Binder design against a DUF1499 domain-containing protein

The target is a DUF1499 domain-containing protein from Alphaproteobacteria.

Target sequence: MDFATLALTWKPNQFLVLPAGFAAKARAHLVSPSFGRPPDQVLDALKRVALAEPRTALLAEDRAKRRLALVQRSKTFRFPDYIDVEAVPLTGGQTALAIYSRARFGIRDFGVNRARVERWLAALKRELG

Starting minibinder sequence: GRAERLIRRHREVEAEYRGHLGNPEFALVVYRAMLRAAQASPRANSPAGRARQRQLRQEIRDERDAKENLQRAHRQLRRKFLRKLAAA

All structures and outcomes here are computed, so a prediction, rather than an experiment, decides how each candidate ranks.

The first candidate makes the substitution E63K in the binder's second helix. E63 forms a salt bridge with target K11, packs against F105 and hydrogen bonds to the G106 backbone. The candidate ranks far lower than the starting design. It yields no reliable binding pose, so its contacts cannot be read, but a lysine facing target K11 would plausibly turn attraction into repulsion. The starting design remains the baseline.

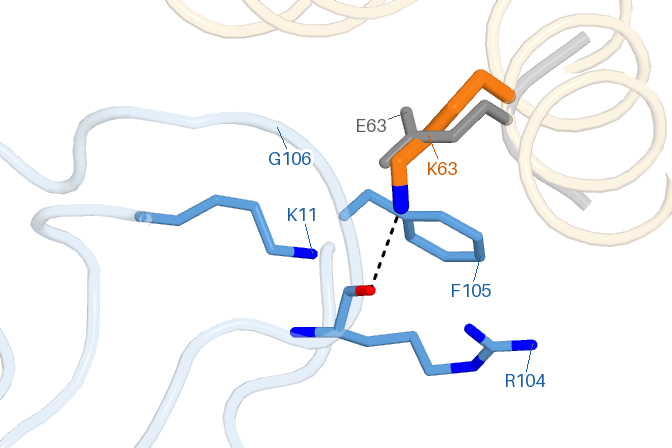
E63K near target K11, R104, F105 and G106, with the old side chain in gray, the new one in orange and target residues in blue. The close-ups each come from a single predicted structure, whose polar contacts are dashed; a bond that most other predictions lack is treated as absent in the text.

F26D replaces a phenylalanine in the binder's first helix that rests against target I107. Predicted affinity rises. The aspartate gives up that contact and forms a salt bridge with target R108, suggesting that this positively charged loop suits an acid better than an aromatic ring. F26D is carried forward into the baseline.

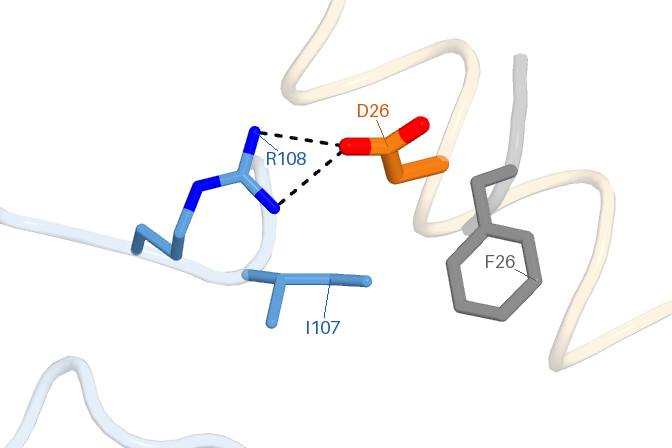
F26D beside target I107 and R108.

N23V and R32K come together in the first helix. Binder N23 lies against target G106 and R108 and hydrogen bonds to the backbone of I107 and R108, while R32 has no lasting contact. The rank is essentially unchanged. V23 trades the hydrogen bonds for packing with target F79 and F105, K32 stays uninvolved, and several other contacts shift. The gains and losses may cancel, and neither substitution is kept.

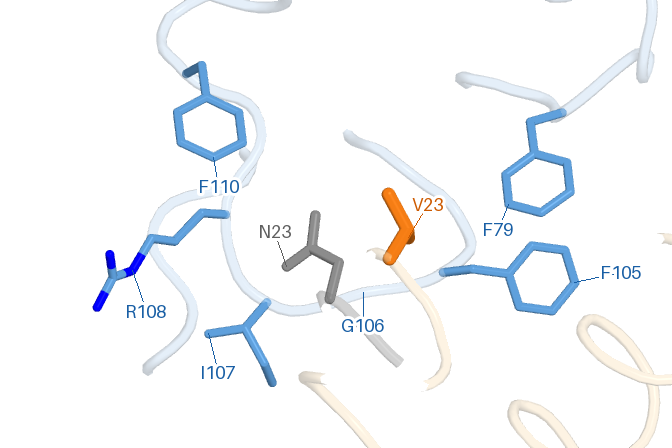
N23V among target F79, F105, G106, I107, R108 and F110.

The next candidate pairs V30L with A66L, enlarging binder residues that touch target W10 and F105, respectively. Predicted affinity falls sharply. Both leucines keep those partners and L30 also reaches target I107, but binder Y31 loses target W10 and binder E63 loses its bridge to K11. Extra bulk may disturb the fit, though neither substitution can be blamed individually.

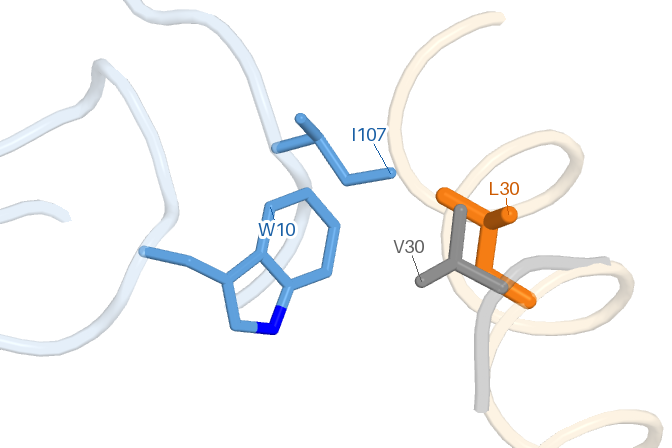
V30L with target W10 and I107.

V13D puts an acid in the first helix, where the binder's valine packs against target T76 and F77. Predicted affinity holds about level. D13 loses F77 but still touches T76 and now hydrogen bonds to it, while binder R9 loses its own bond to that threonine. One polar contact seems to replace another, and the baseline keeps V13.

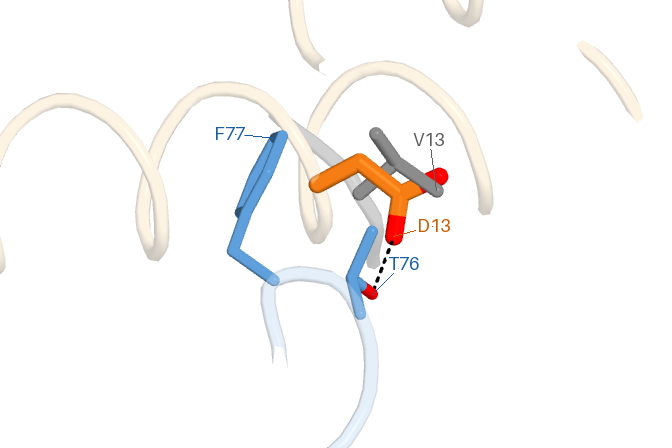
V13D next to target T76 and F77.

E16L changes a first-helix glutamate that hydrogen bonds to target S74 and T76 and to the backbone of T76 and F77, and also packs against the latter two. This substitution is predicted to impair binding. Leucine retains only the F77 packing, and the bridge from binder E63 to target K11 also disappears. The likely cost is the hydrogen bonding, which a hydrocarbon side chain cannot supply.

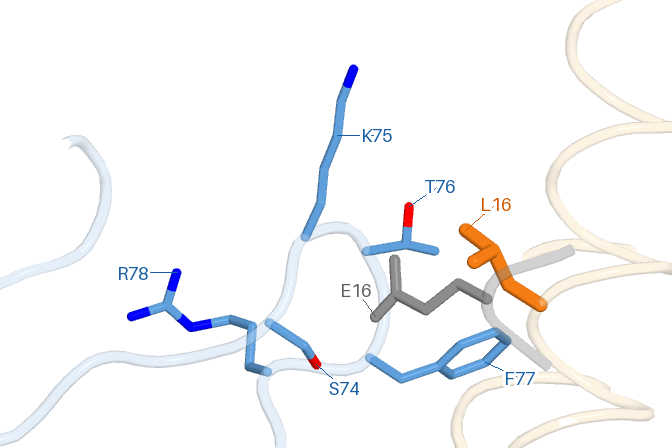
E16L along target S74, K75, T76, F77 and R78.

M34N and A66R alter one binder residue in each helix: M34 sits against target W10, and A66 against F105. The pair ranks much lower than the baseline. N34 only grazes W10, and although R66 packs with target F79 and F105, binder E63 loses both its K11 bridge and its F105 contact. Weaker tryptophan packing or an arginine crowding E63 could be responsible. Both candidates that enlarge position 66 fare badly, but each carries a second substitution.

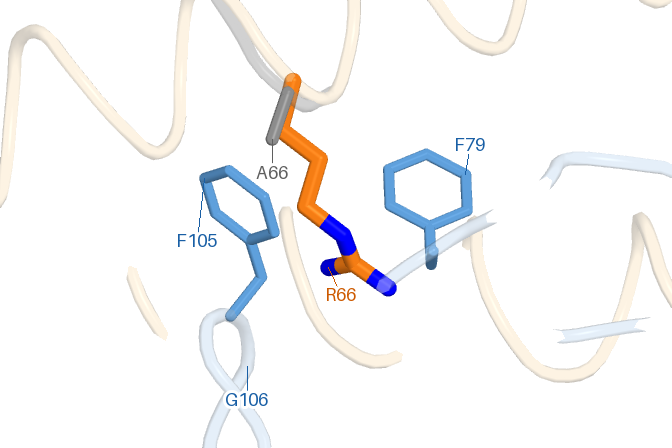
A66R near target F79, F105 and G106.

E63K is now made on the baseline containing D26, where the binder's glutamate still engages target K11, F105 and the G106 backbone. Predicted affinity is far lower. This time a pose is available, and it places K63 close to target K11 and R104, with binder Y31 losing its W10 contact. Three positive charges in close quarters support the inference of repulsion.

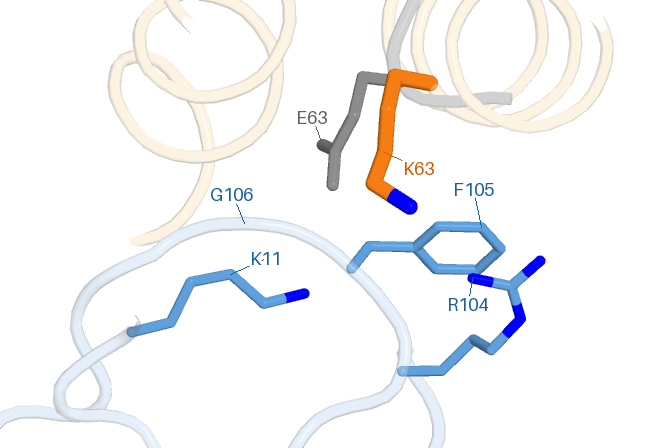
E63K with target K11, R104, F105 and G106.

Another candidate combines E63L with A73S in the second helix, replacing that same glutamate and an alanine that touches target F77. It underperforms in silico, though less severely than E63K. S73 keeps the F77 contact, while L63 keeps F105 but forms neither the salt bridge nor the backbone hydrogen bond. A73S may contribute, but the pattern fits a site where losing the acid is costly and reversing its charge costs more.

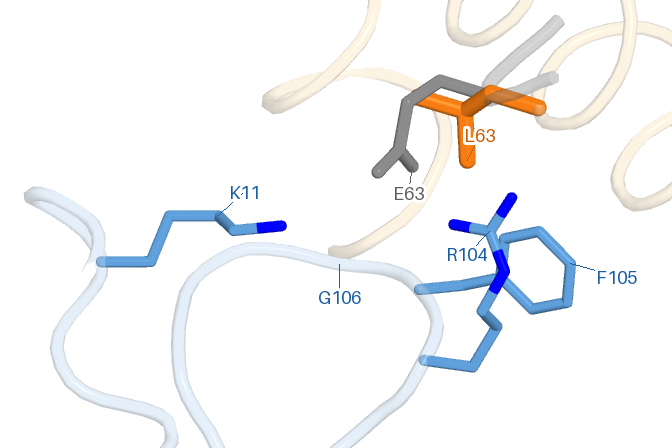
E63L facing target K11, R104, F105 and G106.

E16L returns alongside Y31M, exchanging the binder's hydrogen-bonding partner for target S74, T76 and F77 and a first-helix tyrosine that packs against W10. The candidate ranks lower. L16 touches T76 and F77 without hydrogen bonds, and M31 still reaches W10. Since E16L alone is already unfavorable, this says little about methionine beyond its failure to make up the loss.

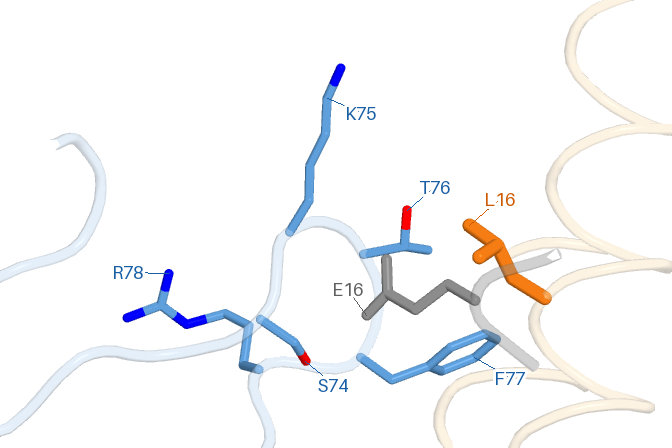
E16L beside the target segment from S74 to R78.

Y31R, made alone, replaces the binder's aromatic contact with target W10 by a positively charged side chain. Predicted affinity falls. R31 no longer packs with W10 and sits near target K11, which loses its bridge to binder E63. Lost packing and like-charge repulsion probably both contribute.

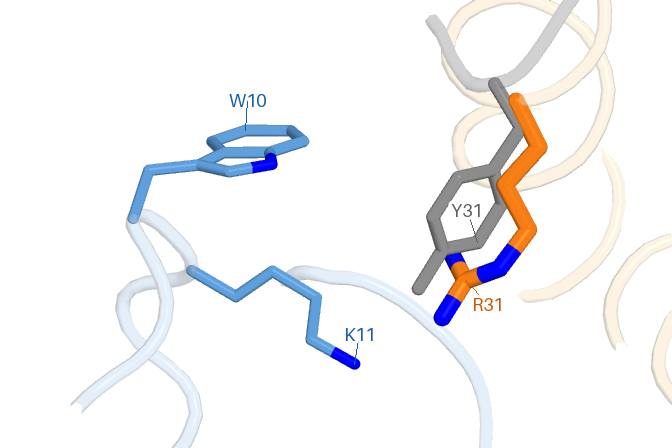
Y31R near target W10 and K11.

R78Y changes a second-helix arginine of the binder that makes no persistent contact with the target. The ranking hardly moves. The tyrosine makes none either, as expected for a position outside the interface, and the baseline keeps R78.

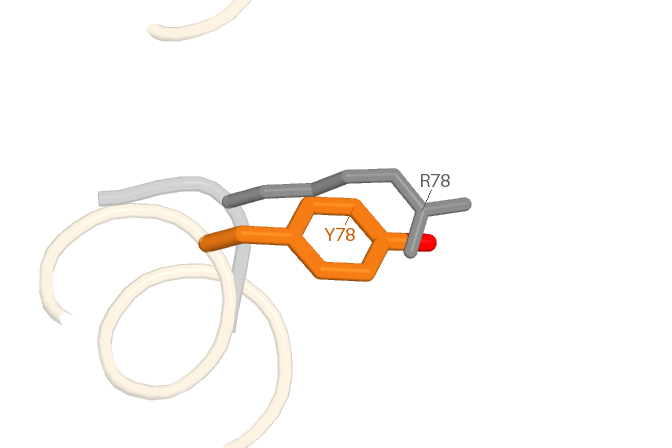
R78Y, with no target residue close enough to be drawn.

V29A and D62E shorten a binder valine that has no regular target partner and lengthen a second-helix acid that pairs with target R104. Predicted affinity is about the same, and neither is retained. A29 remains out of contact and E62 preserves the salt bridge, so either acid appears to serve. Binder D26 loses its bridge to target R108 without an evident penalty, a caution against explaining the F26D gain by that bridge alone.

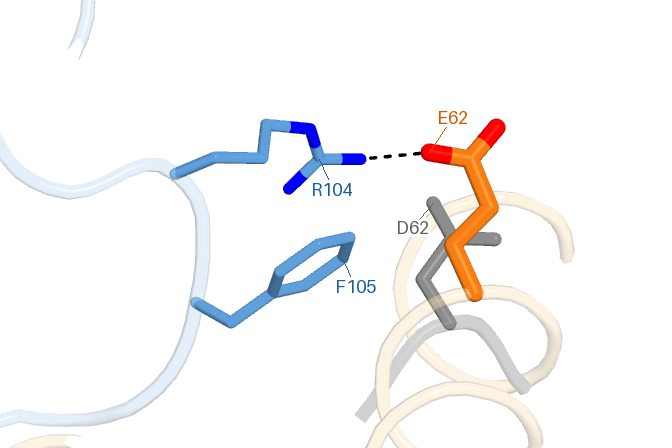
D62E with target R104 and F105.

P24L is combined with K80Q. Binder P24, in the first helix, only brushes target G106, and K80, in the second, has no consistent contact. The candidate outperforms the baseline in silico by a wide margin. L24 packs against target F79 and F105, while Q80 stays clear of the interface. Binder E16 loses some contacts, including hydrogen bonds to target S74 and the F77 backbone, but keeps those to T76. Leucine covering two aromatic rings is the likeliest reason, and removing a proline may also help the helix, although neither substitution is tested alone. Both join the baseline.

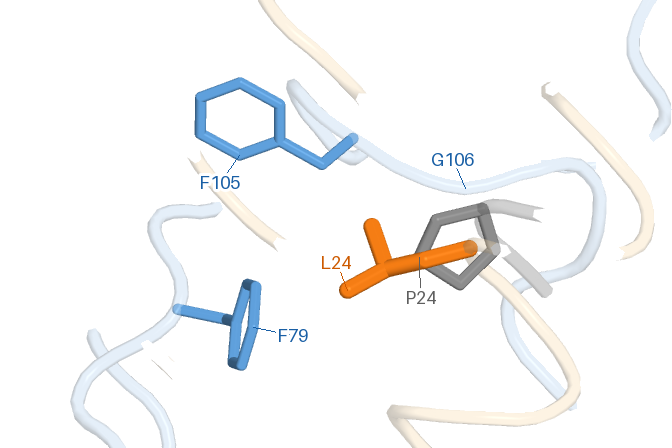
P24L near target F79, F105 and G106.

A73E and L77V alter two second-helix residues of the binder that both pack against target F77. The candidate ranks about level with the new baseline. E73 maintains the contact, whereas the shorter V77 makes only glancing contact with target T76 and F77. The other binder residues around that ring may provide enough cover. Neither substitution is adopted.

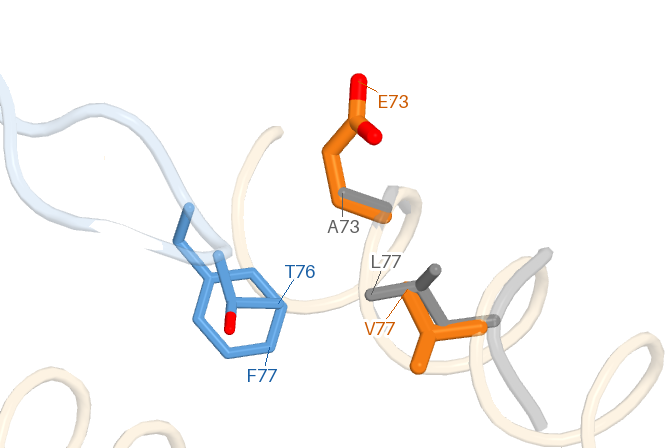
L77V and A73E around target T76 and F77.

E12Q removes the charge from a first-helix glutamate of the binder that just skims target K75. Predicted affinity shows no real change. Q12 has no stable target contact, which suggests that the original one contributes little. The baseline keeps E12.

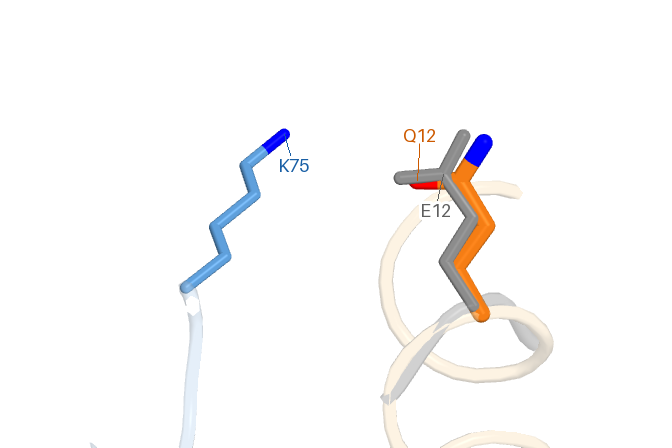
E12Q near target K75.

Y17K and E59K introduce a lysine into each binder helix, replacing a tyrosine that packs against target F77 and a glutamate that bridges to R104. The rank stays much the same, so the baseline stands. K17 still packs with F77, presumably through its hydrocarbon stem, and K59 makes no sustained contact. Binder D62 also pairs with R104, which may make the acid at 59 dispensable.

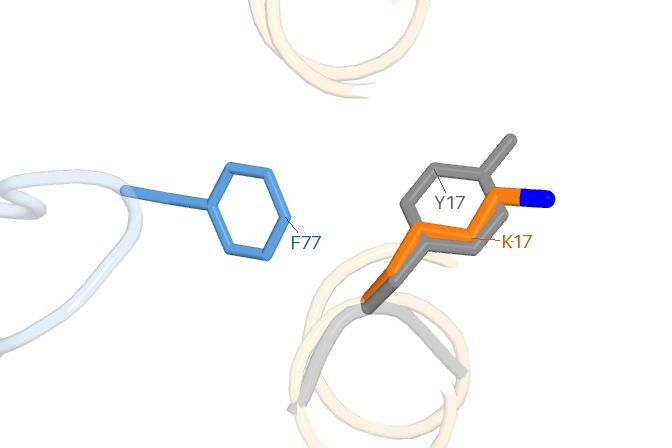
Y17K beside target F77.

The best design overall carries P24L, F26D and K80Q. It ranks far higher than the starting design, and its interface is predicted with confidence.

Final minibinder sequence: GRAERLIRRHREVEAEYRGHLGNLEDALVVYRAMLRAAQASPRANSPAGRARQRQLRQEIRDERDAKENLQRAHRQLRRQFLRKLAAA

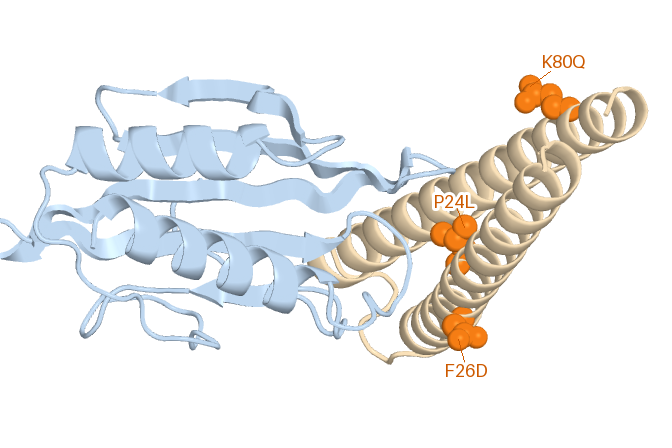
The whole final complex, with the target in pale blue, the binder in pale orange and the side chains that differ from the start as orange spheres.

The predictions favor a binder that covers the target's aromatic residues while meeting its positively charged loops with acids. A hydrophobic side chain such as leucine at binder position 24, against target F79 and F105, accompanies the largest gain. Binder V30, Y31 and M34 cover target W10, and A66 lies against F105. Target F77 is surrounded by binder V13, E16, Y17, H20, L70, A73, H74 and L77. This group tolerates the substitutions tried at 13, 17, 73 and 77, while H20, L70 and H74 are untested.

Among polar positions, the predictions favor glutamate at binder 16, hydrogen bonding to target T76, and aspartate at 26, near target R108. They also favor glutamate at 63, which in the final model contacts target F105 and the G106 backbone, although its K11 bridge is absent there. Either acid appears to suit position 62 opposite target R104, and the acids at 12 and 59 seem optional.

The main things to avoid are positive charge at binder 63 or 31, both near target K11, and leucine in place of the hydrogen-bonding glutamates at 16 and 63. Enlarging A66 or V30, or making M34 small and polar, also looks unfavorable for predicted binding, though that evidence comes only from paired substitutions.